Editing an antibody against a HigA antidote protein

The target is a bacterial addiction module antidote protein of the HigA family: MAYFKDGMPPIHPGEILREEYLVPLDMSANALAVALRVTAARINEIVREERGITPDTALRLARYFGGDARSWLNLQVNYDLKVAERDHGERIETEITPRDPAAAQAGRSPAAK

The starting antibody Fv, with heavy (HC) and light (LC) chains each numbered sequentially: VH: DVQLKQSGPGLVQPSQSLSITCTVSGFSDPMSTDHWVRQSPGKGLEWLGVIGVLGSGLYNAAFISRLTISKDNSKSQVFFKMNSLQANDTGIYYCGRFDLLDNEMYWGQGTSVTVSS VL: DIQMTQTTSSLSASLGDRVTISCRASQDISYRLNWYQQKPDGTVKLLIYYTSILQSGVPSRFSGSGSGTDYSLTISNLEQEDIATYFCQQAGSRTLTFGGGTKLEIK

Modelled complex:
């Protein structure tokens, strides 16, 4: 298993688009591409989890389905973070030492407390 | 913090309908699904159905003929209506919200329902 | 429908013990398995979701593991407040089902 700090594998936004939007509506990826005025390749690659959601796609999805483009972008950010944790997480934890916040406070005069 | 508050009557006569409203407060993203579950003395926890992001419902086959789940996102409310209640429908009914962004489930406090003549 | 089986309906253990509760799905649910705690007063609380992720505020003595069809909840260093019934619940399909529960008692 790849490195996952919380044990959760990456969940691609295309899974959400497919399972929570297209399947319940009995809508094809091609029909959605027509509705969004984008290429069929863009939508098919998203639902196959091979392409991410850009701000342009997020705005079109929010316009068409309602809701907020920011929600789509947050799904994408969560996915990108999980992939980065899988691919780089152990190395980053080894290479980077957390800052000690107590050391930063050492040179200040305390208030009467 | 996301909170779910349930309202509805606790005592129902046989063959009557049960209506429960679940009001969601806190920051909640519209990318959420809303489940209904009950716990009965003889059957443990039973999933009843879910309403999806776009308002389509998926129902437990045993309940689909008499259960409707709906929602009004503008009021942050989810509605549960079940018809033709009988004594074996006695139990505690819960609404639950699954937030697709944080992958977390939030539960209401439960509505205790007793079906008696 | 996916059937969830908890073959142990009750367990007795001593304070400080390590307890493992098992759950089996009738088909592969790909880690989409949650654990719930129901206290004696009837309140229900999500403990663990997606096999092993602790819900916010859940003590670290709770852990989950498993894959495929076989999953488990482990409670280390058992405390008095852990008296409850524990349910697994699958989310591997759009129809959700629960296990029958395992009641945990302190000797």
């Amino acid at each position: 298993m790849a490195y996952f700090k919380d044990g959760m594998p990456p969940i691609h936004p295309g899974e959400i688009l497919r399972e929570e939007y297209l399947v319940p509506l009995d809508m094809s990826a091609n029909a959605l591409a027509v509705a969004l005025r984008v290429t069929a390749a863009r939508i098919n690659e998203i639902v196959r989890e091979e392409r991410g959601i850009t701000p342009d796609t997020a705005l079109r999805l929010a316009r068409y389905f309602g809701g907020d483009a920011r929600s789509w972008l947050n799904l994408q950010v969560n996915y990108d973070l999980k992939v980065a944790e899988r691919d780089h997480g152990e190395r980053i934890e080894t290479e980077i030492t957390p800052r000690d916040p107590a050391a930063a406070q050492a040179g200040r005069s305390p208030a009467a407390k | 913090d996301v909170q779910l508050k349930q309202s509805g009557p606790g005592l129902v006569q046989p063959s009557q309908s049960l209506s429960i409203t679940c009001t969601v407060s806190g920051f909640s993203d519209p990318m959420s699904t809303d489940h209904w579950v009950r716990q009965s003395p003889g059957k443990g926890l039973e999933w009843l159905g879910v309403i999806g992001v776009l308002g389509s419902g998926l129902y437990n086959a045993a309940f689909i003929s008499r259960l409707t789940i709906s929602k009004d996102n503008s009021k942050s409310q989810v509605f549960f209506k079940m018809n033709s209640l009988q004594a074996n429908d006695t139990g505690i009914y819960y609404c639950g919200r699954f937030d697709l962004l944080d992958n977390e489930m939030y539960w209401g406090q439960g509505t205790s329902v007793t079906v008696s003549s | 429908d996916i059937q969830m089986t908890q073959t142990t309906s009750s367990l007795s253990a001593s304070l400080g013990d390590r307890v493992t509760i098992s759950c089996r799905a009738s088909q592969d649910i790909s880690y989409r398995l949650n654990w719930y705690q129901q206290k004696p007063d009837g309140t229900v609380k999500l403990l663990i979701y997606y096999t092993s992720i602790l819900q916010s505020g859940v003590p670290s003595r709770f852990s989950g593991s498993g894959s495929g069809t076989d999953y488990s909840l482990t409670i280390s260093n058992l405390e008095q407040e852990d008296i409850a019934t524990y349910f697994c619940q699958q989310a591997g399909s759009r129809t959700l089902t629960f296990g029958g529960g395992t009641k945990l008692e302190i000797k």

All structures and binding effects described here are predicted by computer rather than measured.

1. The starting design is our first template. This candidate puts isoleucine in place of HC Met31, which rests against the target's Ser71, Trp72 and Leu75, and valine in place of LC Tyr50, which covers its Met8 and Pro9. The modelled interaction gets much weaker, and no reliable pose emerges. Both replacements are shorter and branch near the backbone, so either may fail to reach its hydrophobic patch.

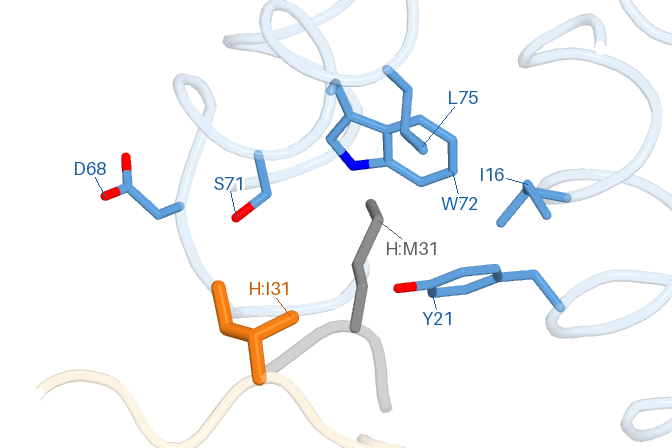
Isoleucine in place of HC Met31 near target Ser71, Trp72 and Leu75, with old side chains gray, new ones orange and target residues blue. Only one of the repeated predictions is pictured each time, with dashes for its possible hydrogen bonds; the text follows the consensus of the predictions, so the two can differ.

2. Aspartate goes in place of HC Pro30, which grazes the target's Ser71, and valine in place of HC Leu101, which lies against target Asn74 and Leu75 and hydrogen-bonds to Asn78 through its backbone. The candidate is predicted to bind more weakly. Its placement is uncertain, but valine may fit that helix poorly, or the first HC loop may miss proline's rigidity.

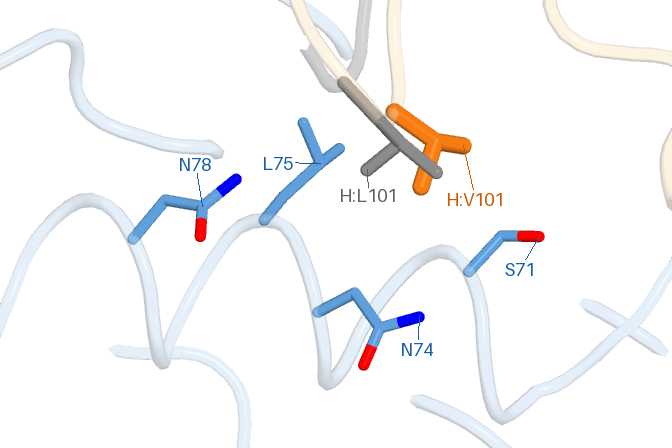
Valine in place of HC Leu101, with target Asn74, Leu75 and Asn78.

3. Next come threonine in place of HC Asn103, which touches the target's Met8, and isoleucine in place of LC Ser93, which has no lasting contact. The modelled interaction gets stronger, and this candidate becomes the template. HC Thr103 meets target Ile11 and hydrogen-bonds to Lys82, while LC Ile93 leans on target Glu15 and Glu20. Elsewhere, HC Val53 gains a backbone hydrogen bond to the target's Glu20 and LC Arg94 reaches its Glu19, though HC Leu54 leaves its Phe65. Added burial probably helps, since even glutamate has a carbon stem for isoleucine to cover, but the two edits cannot be credited separately.

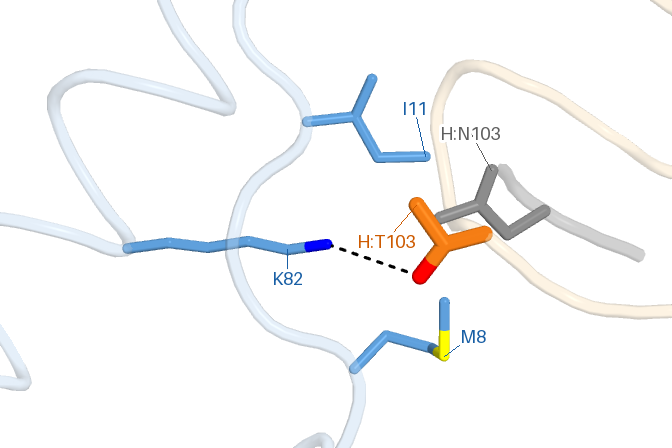
Threonine in place of HC Asn103, with target Met8, Ile11 and Lys82.

4. Here we have tyrosine in place of HC Val53, which sits against the target's Glu20 and Tyr21, and glutamine in place of LC Ile53, which touches its Gly7. The pair is predicted to be very harmful. With no dependable pose to inspect, one guess is that an aromatic ring crowds the helix where valine fits.

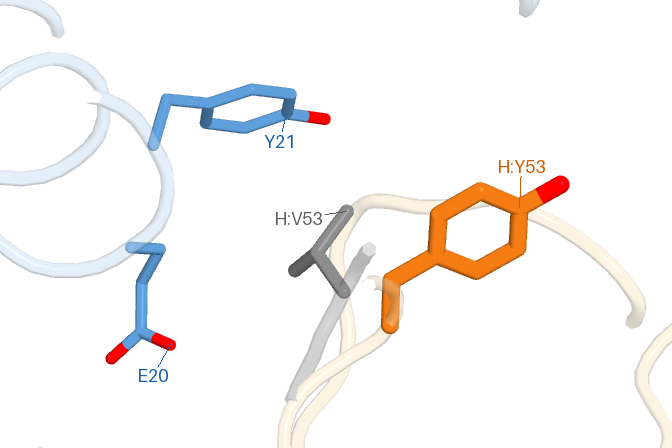
Tyrosine in place of HC Val53, with target Glu20 and Tyr21.

5. This candidate has arginine in place of HC Asp29, a hydrogen-bond partner of the target's Ser71, and threonine in place of LC Ile53, beside its Gly7. The edits are predicted to be harmless but bring no gain, so the template stays. The pose shifts and neither new residue holds a contact, suggesting that both old contacts are dispensable.

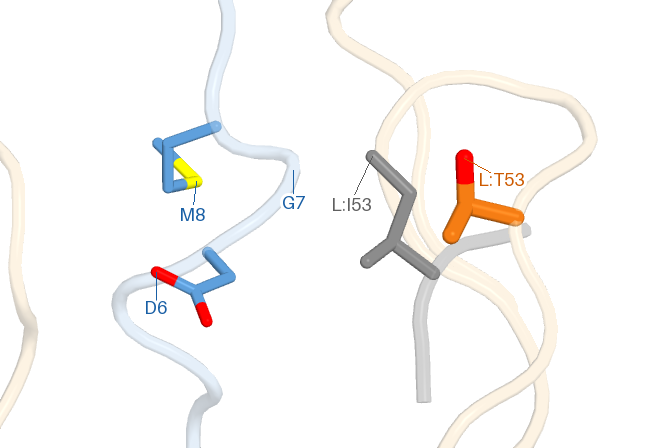
Threonine in place of LC Ile53, with target Asp6, Gly7 and Met8.

6. Phenylalanine goes in place of HC Pro30, at the edge of the target's Ser71, and arginine in place of HC Leu100, which contacts its Ile16. The modelled interaction gets weaker. The new contacts look attractive: the ring meets target Gly67 and Ser71, and arginine keeps Ile16 while forming a salt bridge with target Glu20. However, HC Leu101 stops leaning on the target's Asn78, and LC Ile93 leaves its Glu20. Disturbing these neighbours, or burying a charge, may cost more than the bridge returns.

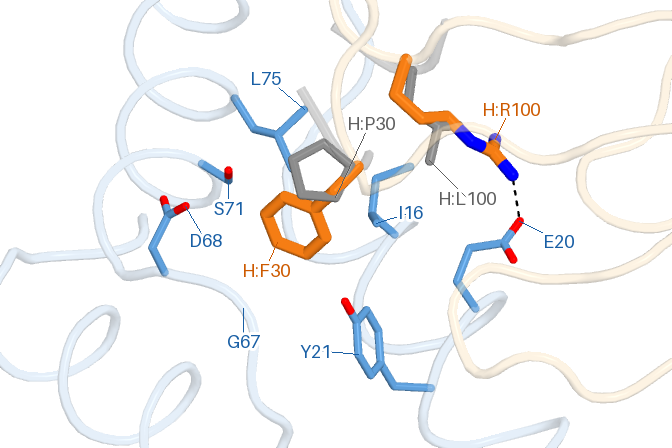
Arginine in place of HC Leu100 and phenylalanine in place of HC Pro30, with target Ile16, Glu20, Gly67 and Ser71.

7. The edits are tryptophan in place of HC Val53, against the target's Glu20 and Tyr21, and tyrosine in place of HC Leu101, against its Asn74, Leu75 and Asn78. This candidate is predicted to bind far more weakly and finds no convincing pose. Both old residues make backbone hydrogen bonds to the target, a close approach that large rings could obstruct.

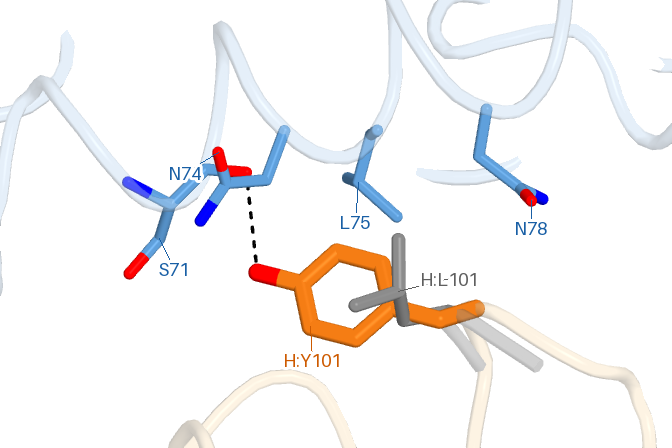
Tyrosine in place of HC Leu101, with target Asn74, Leu75 and Asn78.

8. Tryptophan comes in place of LC Arg32, which forms a salt bridge with the target's Glu15, and phenylalanine in place of LC Tyr50, over its Met8 and Pro9. Together they are predicted to be harmful. Tryptophan now touches target Pro9 and phenylalanine target Phe4, while HC Leu101 again loses its packing against target Asn78. The new nonpolar contacts plausibly fail to repay the missing salt bridge, though tyrosine's hydroxyl could matter too.

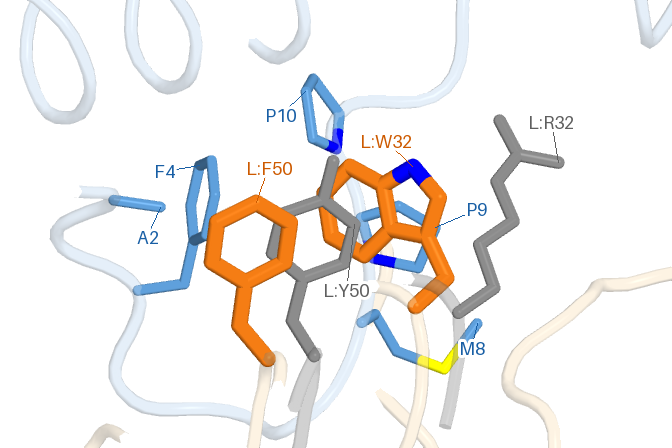
Tryptophan in place of LC Arg32 and phenylalanine in place of LC Tyr50, with target Phe4, Met8 and Pro9.

9. Now methionine stands in place of HC Leu54, which nestles against the target's Tyr21 and Leu25, and leucine in place of LC Arg94, which lies along its Glu19 and hydrogen-bonds to that residue's backbone. The modelled interaction gets far weaker, leaving no trustworthy pose. Leucine offers neither a side-chain hydrogen bond nor a positive charge to this acidic helix, although flexible methionine may share the blame.

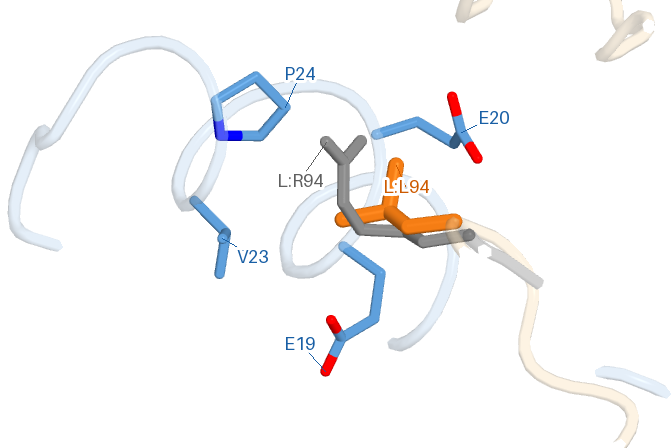
Leucine in place of LC Arg94, with target Glu19 and Glu20.

10. This candidate carries phenylalanine in place of HC Thr103, which contacts the target's Ile11 and Lys82, and tyrosine in place of LC Ile53, next to its Gly7. Predicted binding is about the same, and the template is kept. Phenylalanine retains target Ile11 without the Lys82 hydrogen bond, tyrosine finds target Phe4, and LC Ile93 adds target Ile16 and Glu19. Either the hydrogen bond is worth little or the extra packing offsets it.

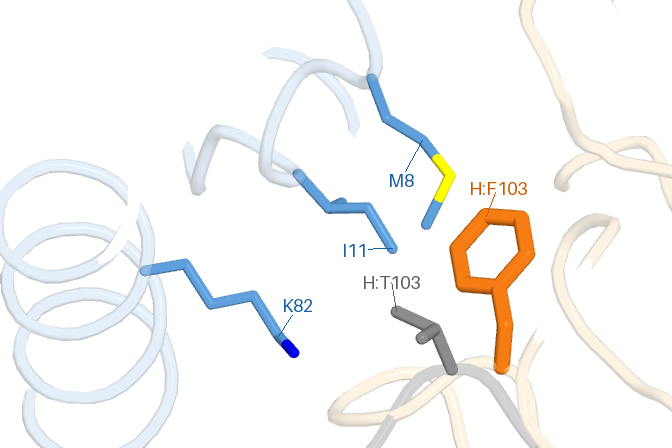
Phenylalanine in place of HC Thr103, with target Met8, Ile11 and Lys82.

11. Glutamine goes in place of HC Pro30, which brushes the target's Ser71, and glycine in place of LC Arg94, the partner of its Glu19. The result is predicted to bind more weakly. In a shifted pose, glutamine only skims target Gly67, glycine holds nothing, and HC Leu101 loses packing against target Asn78. As in candidate 9, arginine's grip may be missed, and both edits could also loosen their loops.

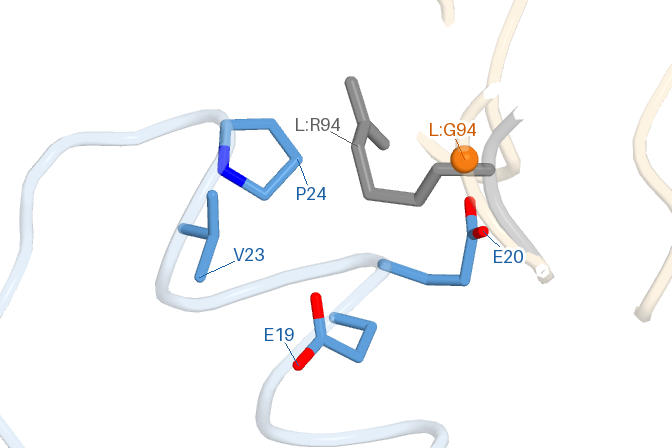
Glycine in place of LC Arg94, with target Glu19 and Glu20.

12. Isoleucine appears in place of HC Val53, against the target's Glu20 and Tyr21, and in place of HC Met105, which has no persistent contact. The pair is predicted to be helpful and gives us a new template. HC Ile53 preserves valine's contacts and backbone hydrogen bond, and HC Ile105 reaches target Phe4, although LC Ile93 lets go of target Glu20. One extra carbon apparently fits at HC 53 where rings may not, while Phe4 gains a hydrophobic partner. Either edit could explain the gain.

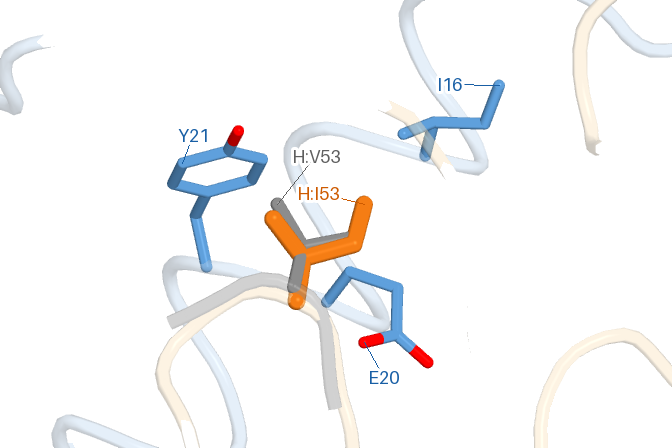
Isoleucine in place of HC Val53, with target Ile16, Glu20 and Tyr21.

13. Aspartate goes in place of HC Pro30, still just touching the target's Ser71, and methionine in place of HC Glu104, which rests on its Lys5 and hydrogen-bonds to the backbone of its Asp6, despite the nearby like charge. The modelled interaction gets weaker. The pose moves: aspartate hydrogen-bonds to target Ser71, but methionine makes no stable contact and HC Met31 loses target Tyr21. Glutamate's hold on the target's N-terminal loop may outweigh the repulsion.

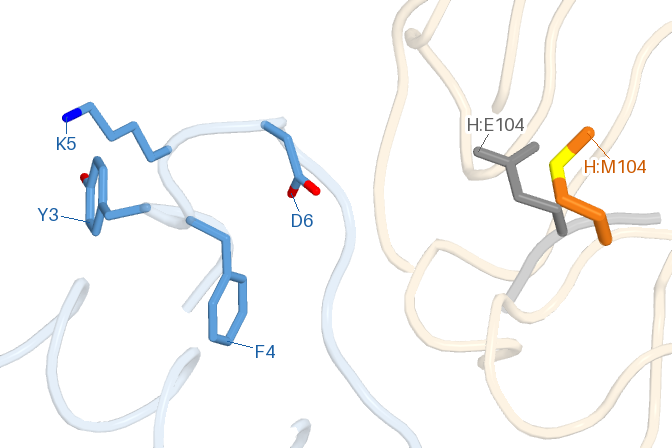
Methionine in place of HC Glu104, with target Phe4, Lys5 and Asp6.

14. Methionine in place of HC Glu104, the contact for target Lys5 and Asp6, is paired with aspartate in place of LC Ile53, which lightly touches target Gly7. The candidate is predicted to bind much more weakly. No pose is credible, but adding negative charge near the target's Asp6 could compound the loss of the hydrogen bond there.

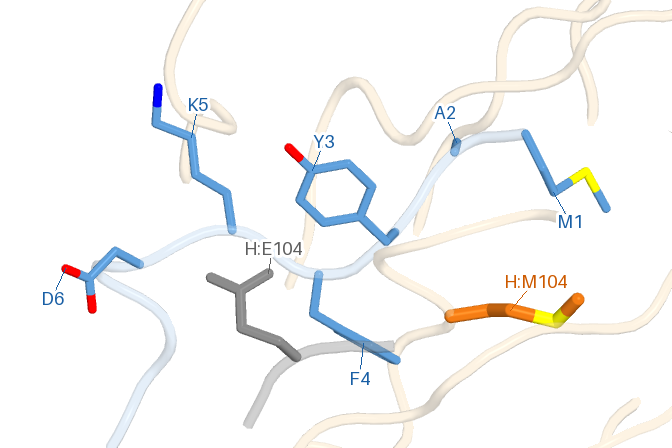
Methionine in place of HC Glu104, with target residues Met1 to Asp6.

15. Isoleucine goes in place of HC Leu101, on the target's Asn74, Leu75 and Asn78, alongside methionine in place of HC Glu104, on its Lys5 and Asp6. These edits are predicted to be severely harmful. The pose shifts, neither new residue stays in contact, and HC Met31, HC Thr33 and LC Tyr49 lose target Tyr21, Glu20 and Met8, respectively. Leucine's exact shape may matter, as valine and tyrosine also hinted, but the methionine edit prevents a firm conclusion.

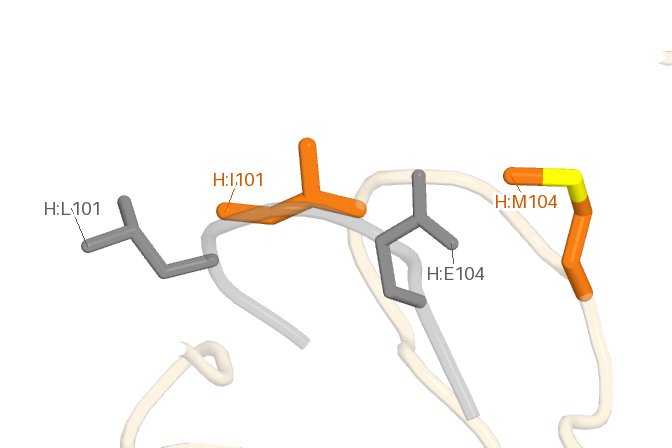
Isoleucine in place of HC Leu101 and methionine in place of HC Glu104.

The best design is candidate 12, carrying HC Ile53, Thr103 and Ile105 and LC Ile93. It is predicted to bind far more tightly than the start, with moderate confidence in the modelled interface: VH: DVQLKQSGPGLVQPSQSLSITCTVSGFSDPMSTDHWVRQSPGKGLEWLGVIGILGSGLYNAAFISRLTISKDNSKSQVFFKMNSLQANDTGIYYCGRFDLLDTEIYWGQGTSVTVSS VL: DIQMTQTTSSLSASLGDRVTISCRASQDISYRLNWYQQKPDGTVKLLIYYTSILQSGVPSRFSGSGSGTDYSLTISNLEQEDIATYFCQQAGIRTLTFGGGTKLEIK

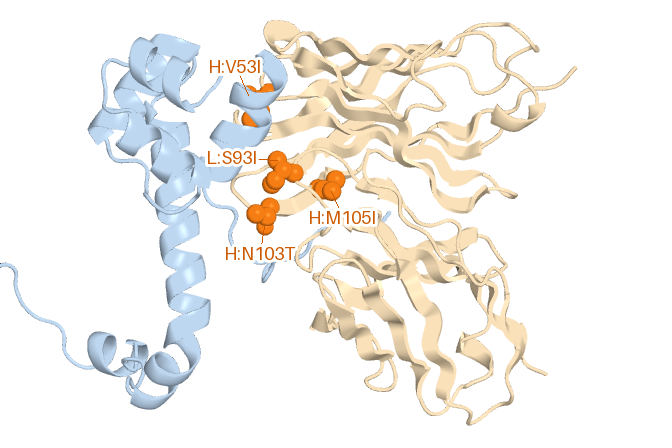
The final complex, with the target pale blue, the binder pale orange and side chains that differ from the start as orange spheres.

The predictions favor modest hydrophobic side chains against the target's helices: HC Met31 on Tyr21, Ser71, Trp72 and Leu75, HC Ile53 on Glu20 and Tyr21, HC Leu54 on Tyr21 and Leu25, HC Leu100 on Ile16, and HC Leu101 on Asn74, Leu75 and Asn78. The target's acidic stretch suits positive partners, with LC Arg32 bridging to Glu15 and LC Arg94 to Glu20, and LC Ile93 covering Ile11, Glu15 and Glu19. The target's N-terminal loop favors nonpolar cover, from HC Ile105 on Phe4, HC Thr103 on Ile11, and LC Tyr49 and Tyr50 on Met8 and Pro9, plus a hydrogen bond from HC Glu104 to the Asp6 backbone.

Since every edit came in a pair, the cautions are tentative. The predictions disfavor aromatic rings at HC 53, aspartate or glutamine at LC 53, methionine at HC 104, and replacing HC Pro30, HC Leu101 or either LC arginine. HC 29 and HC 103 appear more forgiving, as does LC 53 when given threonine or tyrosine.